Edits to a minibinder against an archaeal YkgJ family protein

The target is a YkgJ family cysteine cluster protein from Archaea. Its site is a largely hydrophobic patch formed by two helical stretches, bordered by loops and charged side chains.

Target sequence: MDEDLCQTLSRACDDCHLAGGCCFEARPPLSQKRIDILMENGVSADAIEFVGYKRLRLRQDGFCVLFRDGKCSIHDIKPETCVAGPFTFDIEDDMLQIFLKRESICPMVRFLRANRKAYDALFETSVEKIMDLIRSVPEEEMAQILQIDEPQTDLVAEIRLED

Starting minibinder, 90 residues: GEYTFSDDPEEQEREFRELLRELAGVDADAVSKEAIRAFIERHREYFSDNEFELFEILLGDDDEVFNVLFFLFEFAVTDGLIDDFVALLQ

Co-folded model of the target and the binder:
Amino acid sequence: MDEDLCQTLSRACDDCHLAGGCCFEARPPLSQKRIDILMENGVSADAIEFVGYKRLRLRQDGFCVLFRDGKCSIHDIKPETCVAGPFTFDIEDDMLQIFLKRESICPMVRFLRANRKAYDALFETSVEKIMDLIRSVPEEEMAQILQIDEPQTDLVAEIRLED
Amino acid sequence: GEYTFSDDPEEQEREFRELLRELAGVDADAVSKEAIRAFIERHREYFSDNEFELFEILLGDDDEVFNVLFFLFEFAVTDGLIDDFVALLQ
Repeated sequence: MDEDLCQTLSRACDDCHLAGGCCFEARPPLSQKRIDILMENGVSADAIEFVGYKRLRLRQDGFCVLFRDGKCSIHDIKPETCVAGPFTFDIEDDMLQIFLKRESICPMVRFLRANRKAYDALFETSVEKIMDLIRSVPEEEMAQILQIDEPQTDLVAEIRLED
Repeated sequence: GEYTFSDDPEEQEREFRELLRELAGVDADAVSKEAIRAFIERHREYFSDNEFELFEILLGDDDEVFNVLFFLFEFAVTDGLIDDFVALLQ
């Protein structure tokens, strides 16, 4: 079964030689629930900023404030969008749109496209985490989050939000 | 300078196969797992333990060998190791 590949791929993404780009300029949005979890696990309030919505801040060198020693220091409690990895989202009317980063941004996508079980598993997890974020973040903050552009992605699914 | 590929996966694959023929006169399918493993080992310090474990899993599947080769090309472009990558092909 490809469970081992899915887990190994996820761990490799956390400290990927090429994935410094994934944590470079990464400002994941945070629900208050996620903030509470992070702070219970030692993350300083100084790591968090409010810019119309709550997010992790960057270091002066442009990497996520929690990227340390070549890897994410909070991998077990990563924000929902970080768990979603190469999948990003937008909301248009009542449709949740799911996008996948192109290989030019995330070379690991090449392995996902080639491995249907790993792809499906990560997609399912990603949608679950994206929905957790959507349900947890106030509407006015989500409106600001949705203004963020995610270039070089491809639409891979649309899901009606009023299940 | 840089190597760019189409966004379409099938076209990307054809472009990469042609690129390998241009760089080294080699069919991608003729590149052995042994040569790929040797390249990874030579550059071991560039890869985390998790990345190395991933390569071990992927190279255990004949259908993944092409994708590992393509990934290593992208690594070689990124880290300035194209000459070493071409040597892998020969």

At the start, binder helix 3 lies along target L5, T8, L9, R11 and A12 and reaches D15. Helix 4 covers target H17, L18, P107, M108, R110 and F111. All structures here, and every verdict on whether an edit strengthens, weakens or maintains binding, are computed rather than measured. The starting design is the first lead.

Variant 1. Summed up in a word, the prediction for N50G, E51D and F71Y is worse, and by a wide margin. In the current lead, N50 hydrogen-bonds to target D15, E51 grazes the region around it, and F71 sits against target L18, P107, M108 and F111. The variant has no reliable placement on the target. Glycine cannot make the side-chain hydrogen bond and may loosen helix 3, but the three edits cannot be separated.

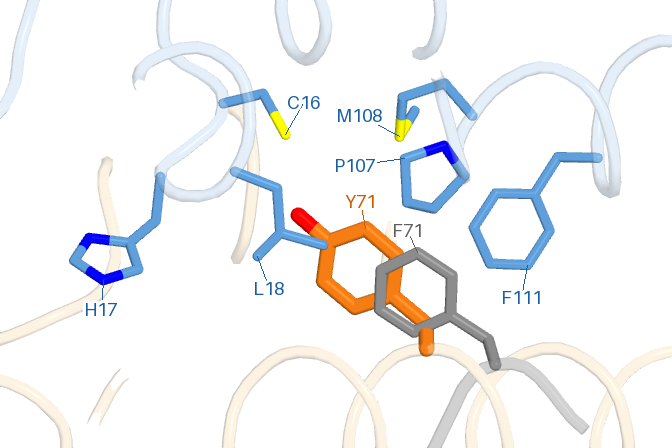
F71Y beside target L18, P107, M108 and F111, with the old side chain gray, the new one orange and target residues blue. The close-ups each come from a single predicted structure, whose polar contacts are dashed; the text follows the consensus of the predictions, so the two can differ.

Variant 2. Predicted affinity with D7G, Q12I and E51Q: a decline from the current lead. Binder D7 forms a salt bridge with target R102, and Q12 hydrogen-bonds to target R110. Neither glycine nor isoleucine has a polar side chain to offer these arginines, which may account for the loss. The variant's pose is uncertain, leaving the role of Q51 unknown.

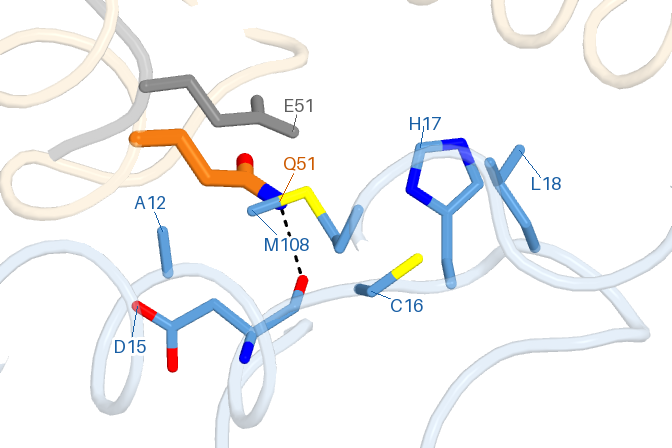
E51Q near target A12, D15, C16 and H17.

Variant 3. For the N50E, F71I and D79L variant, modelled binding deteriorates sharply, and no dependable complex emerges. Glutamate puts a negative charge where N50 bonded to the acidic target D15. Isoleucine removes the ring lying against target P107 and F111, and leucine cannot keep the hydrogen bond from D79 to target H17. Any of these could contribute.

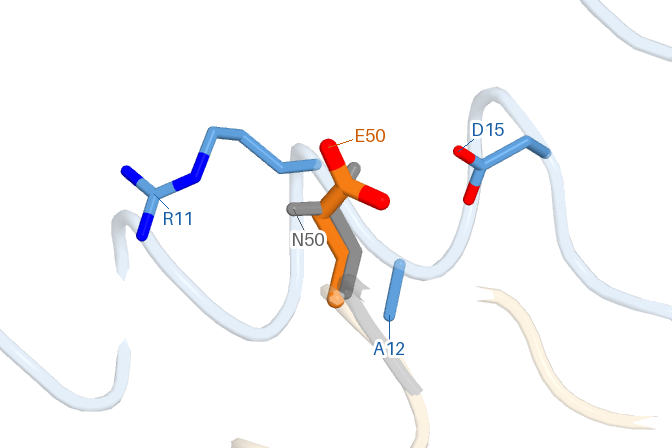
N50E laid onto the earlier design's pose, with target R11, A12 and D15.

Variant 4. The computed outcome of Q12E, E51S and L58W is a large loss in target engagement. The edits alter a hydrogen-bond partner of target R110, shorten the marginal E51, and enlarge a leucine resting on target F111. Tryptophan may be too bulky there, though without a trustworthy pose this is conjecture.

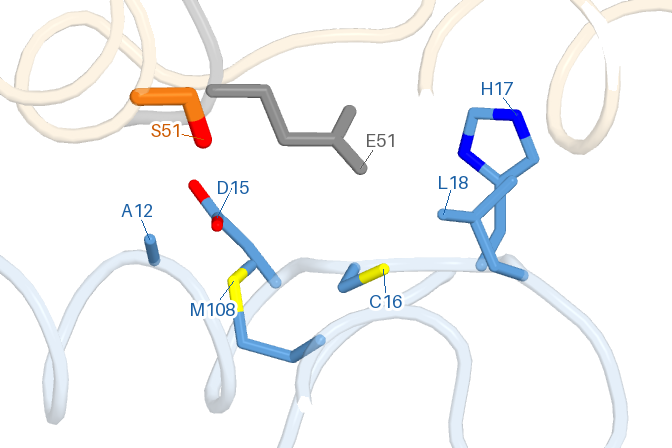
E51S near target A12, D15, L18 and M108.

Variant 5. Quick pass on S48Y, E51L and L58I: they seem to hurt predicted binding badly, leaving the binder's position unresolved. The small S48 hydrogen-bonds to target D15, and a tyrosine ring is unlikely to fit the same way. The effects of leucine at 51, and of a beta-branched residue beside target F111, cannot be read separately.

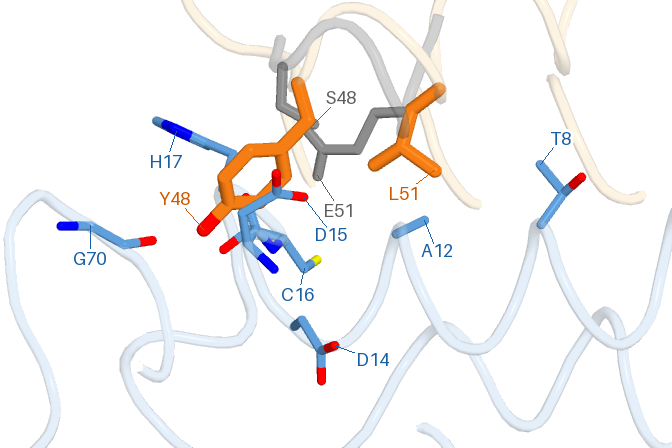
S48Y and E51L laid onto the earlier design's pose, with target A12, D14, D15 and H17.

Variant 6. In a word, Q12R with N67E is predicted to be worse, and greatly so. Both original residues meet target R110, and N67 also leans on target F111. Arginine at 12 could repel R110, while glutamate at 67 would put a charge beside an aromatic ring. No settled pose is available to check either idea.

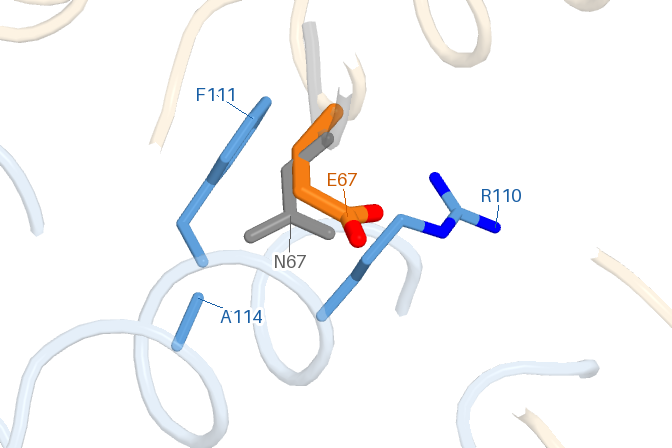
N67E beside target R110, F111 and A114.

Variant 7. Predicted affinity with E51I and T78Q: an improvement over the current lead. Where E51 only skimmed the surface, I51 rests on target A12 and D15, removing a negative charge near that aspartate. Q78 keeps threonine's contact with target L18 and is long enough to hydrogen-bond to the backbone of target H17 and A19. Either gain may outweigh the lost backbone hydrogen bond between binder Y46 and target H17. Both edits are carried forward.

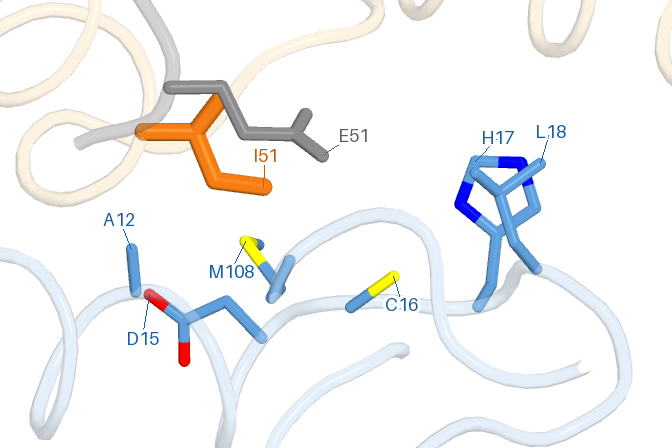
E51I with target A12, D15 and C16.

Variant 8. For the L58A, N67P and F71Y variant, binding is expected to improve. A58 keeps target F111 but lets go of L5. P67 stays against target R110 and F111, without asparagine's hydrogen bond to the R110 backbone. Y71 trades target M108 for C16 while retaining L18, P107 and F111. Binder E64 now reaches target L5, and binder V68 meets F111, so helix 4 may seat more closely. Tyrosine is evidently acceptable at 71 in this setting, despite variant 1. All three edits join the current lead.

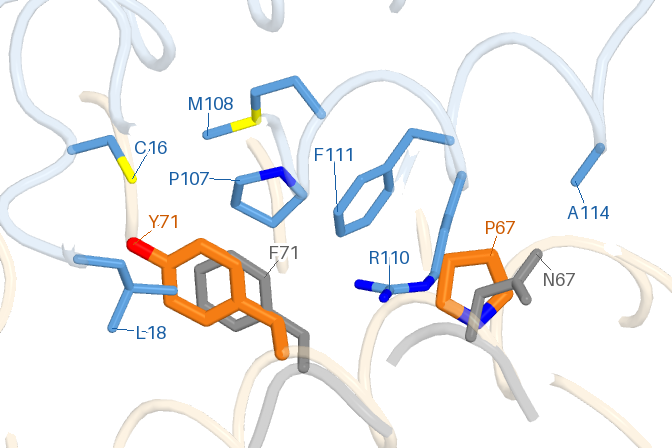
F71Y and N67P with target C16, L18, P107, R110 and F111.

Variant 9. The modelled outcome of L54F, E64L and A87E is essentially no change in binding. F54 adds target L5 to leucine's contacts with T8, L9, A12, M108 and F111. L64 touches target L5, F111 and A114, as glutamate did, and position 87 has no stable contact either way. Binder Y71 gains target M108 while binder A58 loses F111, so the shifts may cancel. The current lead stays.

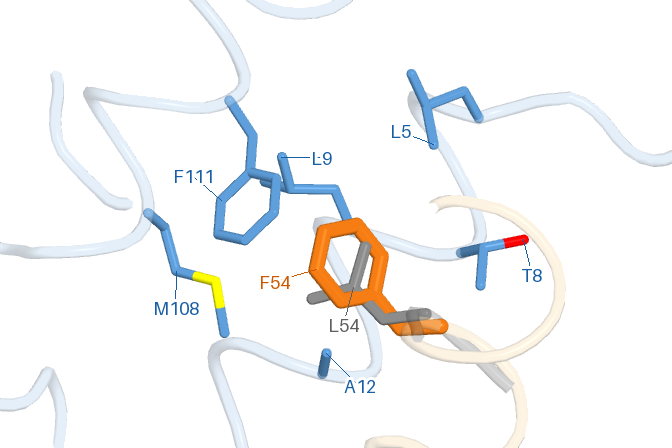
L54F among target L5, T8, L9, A12, M108 and F111.

Variant 10. Quick pass on S48D, V68N and F75L: predicted binding suffers heavily, with no credible pose. Aspartate at 48 would face the like-charged target D15, and asparagine at 68 makes a hydrophobic contact with target F111 polar. Both are plausible causes. F75 only brushes target H17 and L18 in the current lead, though its replacement may also count.

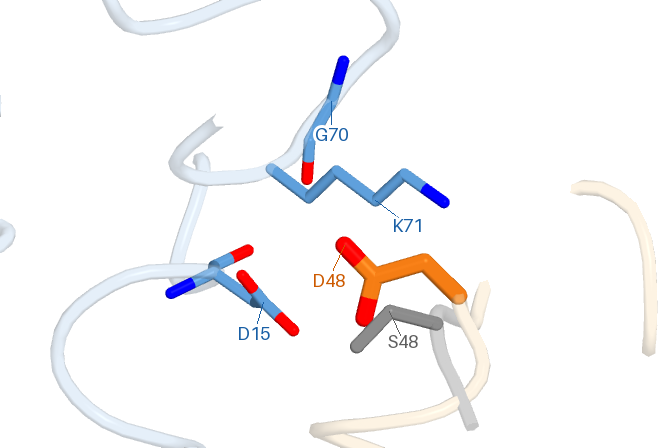
S48D laid onto the earlier design's pose, with target D15, G70 and K71.

Variant 11. One word for the computed effect of Y46A, I57W and F75A is worse. I57 lies on target L5 and T8, whereas W57 keeps L5, leaves T8 and reaches F111 and N115. Binder F55 and D62 pick up target F111 and N115 respectively, but binder E64 loses L5 and F111. The large ring may disturb neighbouring packing. Both alanines replace aromatics with only faint target contact, which might nevertheless support the binder's fold.

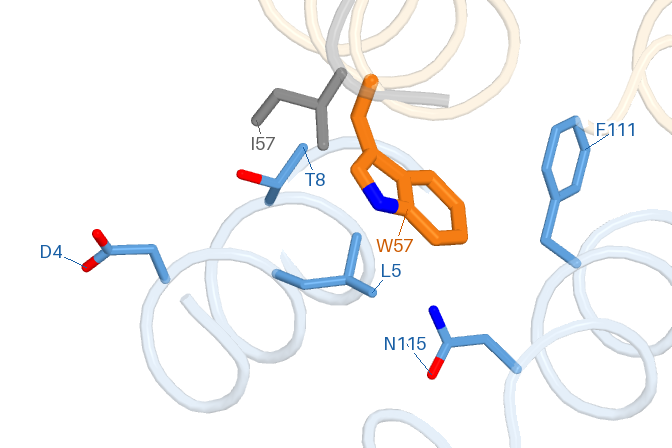
I57W with target L5, T8, F111 and N115.

Variant 12. Predicted affinity with S48A, D63S and F70N: a steep decline from the current lead. Alanine lacks the hydroxyl that bonds to target D15, and asparagine lacks the broad ring that lies against target R110. D63 has only a glancing contact with target A114. The first two losses look more consequential, but the variant cannot be placed with confidence.

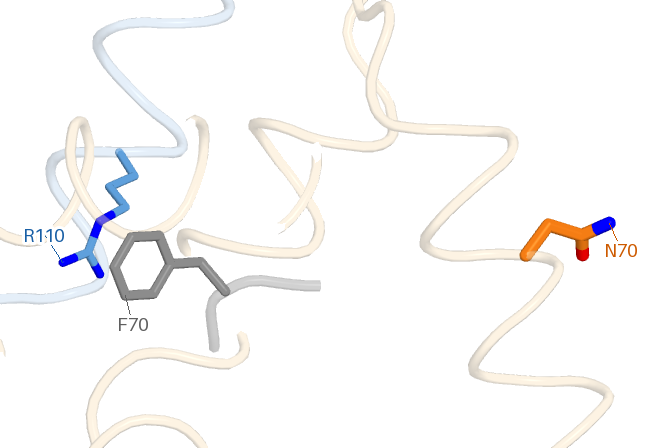
F70N laid onto the earlier design's pose, with target R110.

Variant 13. For the E2P, L54F and E64L variant, computed binding improves. F54 again extends across both target helices and adds L5. L64 offers a nonpolar side chain to target L5, F111 and A114, and binder F75 now rests on target H17. The only differences from variant 9 are at positions 2 and 87, neither in steady contact with the target, so the contacts do not clearly explain the different outcome. All three edits are carried forward.

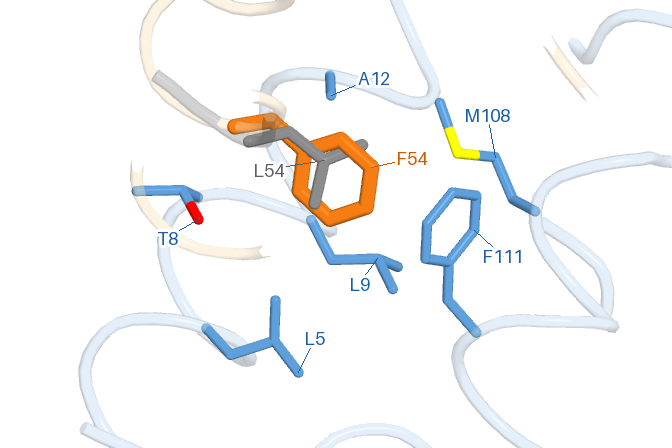
L54F against target L5, T8, L9, A12, M108 and F111.

Variant 14. The predicted outcome of E13Q, F54Q and E74Q is a large loss of binding, with no well-defined complex. Glutamine at 54 brings a polar amide to the hydrophobic patch around target L9, M108 and F111. At 74 it removes the charge that pairs with target R110. Both are likelier causes than the edit to E13, which has no lasting target contact.

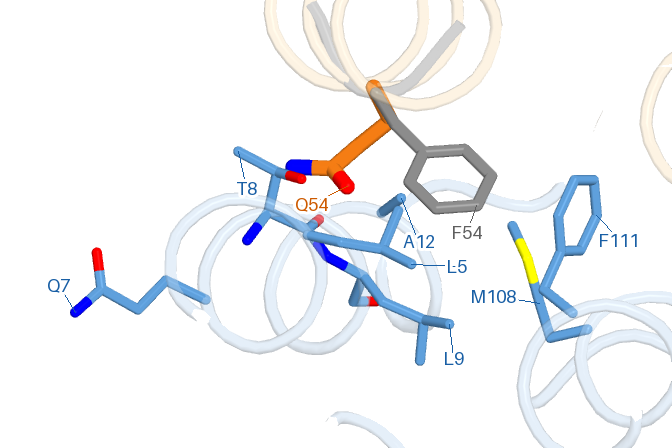
F54Q laid onto the earlier design's pose, with target L5, L9, M108 and F111.

Variant 15. Quick pass on I51P, I57L and Y71P: modelled binding falls severely, and the pose is undetermined. The prolines replace I51, on target A12 and D15, and Y71, on target C16, L18, P107 and F111. Proline lacks the backbone NH that a helix needs beyond its first turn, so it may distort helix 4 at 71 as well as removing the ring. Any effect of I57L, beside target L5 and T8, is hidden.

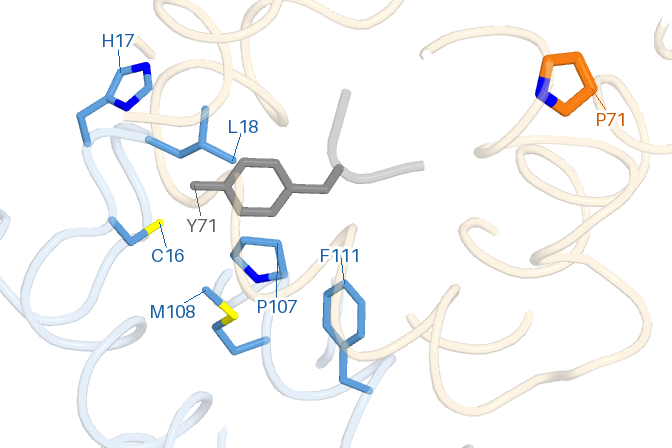
Y71P laid onto the earlier design's pose, with target C16, L18, P107 and F111.

Variant 16. Put briefly, the prediction for E13Q with Y71H is much worse. H71 retains target L18, P107 and F111 but loses C16. Binder F75 and D79 both release target H17, and binder N50 loses a hydrogen bond to target H75 while settling against D15. Position 13 stays out of steady contact, so the smaller, more polar ring is the likelier cause, although it is not tested alone.

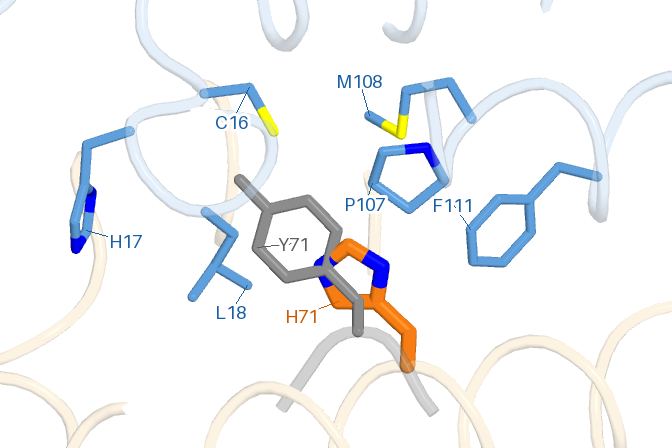
Y71H with target C16, H17, L18, P107 and F111.

Variant 17. Predicted affinity with D7V, L64G and Q78F: far below the current lead. V7 gives up the salt bridge to target R102 and a hydrogen bond to S104. G64 no longer reaches target L5, F111 or A114. F78 lies against target H17 and L18 but cannot make glutamine's hydrogen bonds to the loop backbone. The damage is probably shared among these separate regions.

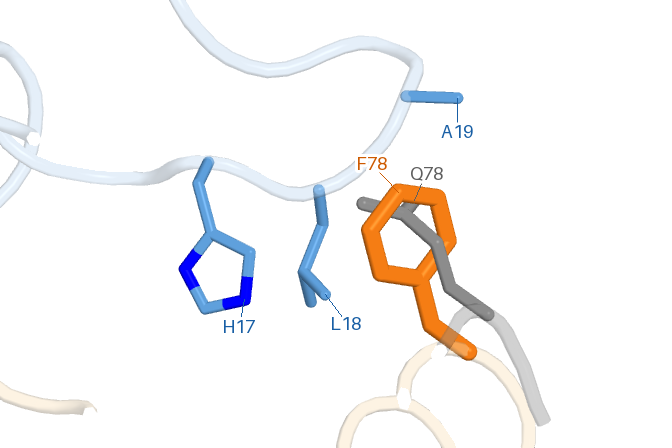
Q78F beside target H17, L18 and A19.

Variant 18. For the E13W and V68L variant, binding is expected to persist about unchanged. Unlike glutamate, W13 engages the target, hydrogen-bonding to E103 and lying against R110 and R113. L68 keeps valine's contact with target F111. The added contacts bring no clear benefit, for reasons the structure does not show, and neither edit is kept.

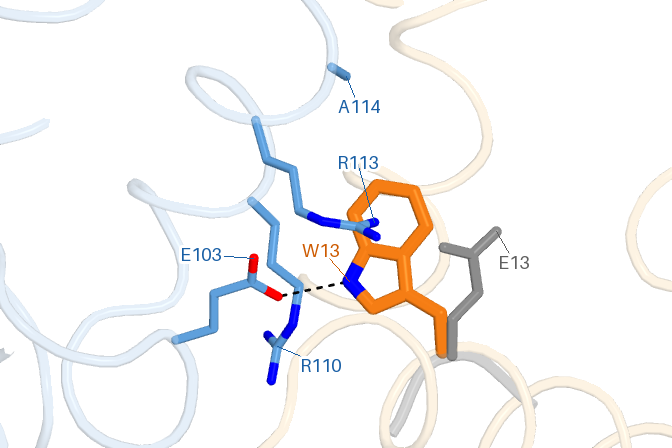
E13W with target E103, R110, R113 and A114.

The best design is variant 13, which carries E2P, E51I, L54F, L58A, E64L, N67P, F71Y and T78Q. It is predicted to bind far better than the start, with a confidently modelled interface.

Final sequence: GPYTFSDDPEEQEREFRELLRELAGVDADAVSKEAIRAFIERHREYFSDNIFEFFEIALGDDDLVFPVLFYLFEFAVQDGLIDDFVALLQ

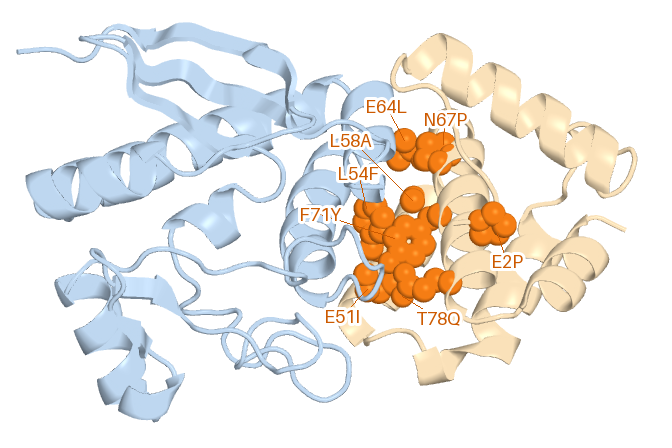
The whole final complex, with the target pale blue, the binder pale orange and side chains that differ from the start as orange spheres.

The predictions favor a hydrophobic centre over target L5, L9, A12, P107, M108 and F111. The binder supplies it through I51, F54 and I57 on helix 3, and L64, P67, V68 and Y71 on helix 4. Leucine or phenylalanine serves at 54, valine or leucine at 68, and phenylalanine or tyrosine at 71.

Around that centre, they favor matched polar partners. Small, neutral hydrogen-bond donors at binder 48 and 50 meet target D15. Binder Q78 reaches the backbone of target H17 and A19, and binder D79 also bonds to H17. Acids at binder 7 and 74 pair with target R102 and R110 respectively, with binder Q12 and F70 also holding R110.

The predictions argue against acids facing target D15, polar replacements at binder 54, 68 or 70, histidine or proline at 71, tryptophan at 57 or 58, and removing the arginines' partners. Extra contact at the rim does not by itself promise a gain. Since every variant combines edits, these preferences for single positions remain inferences.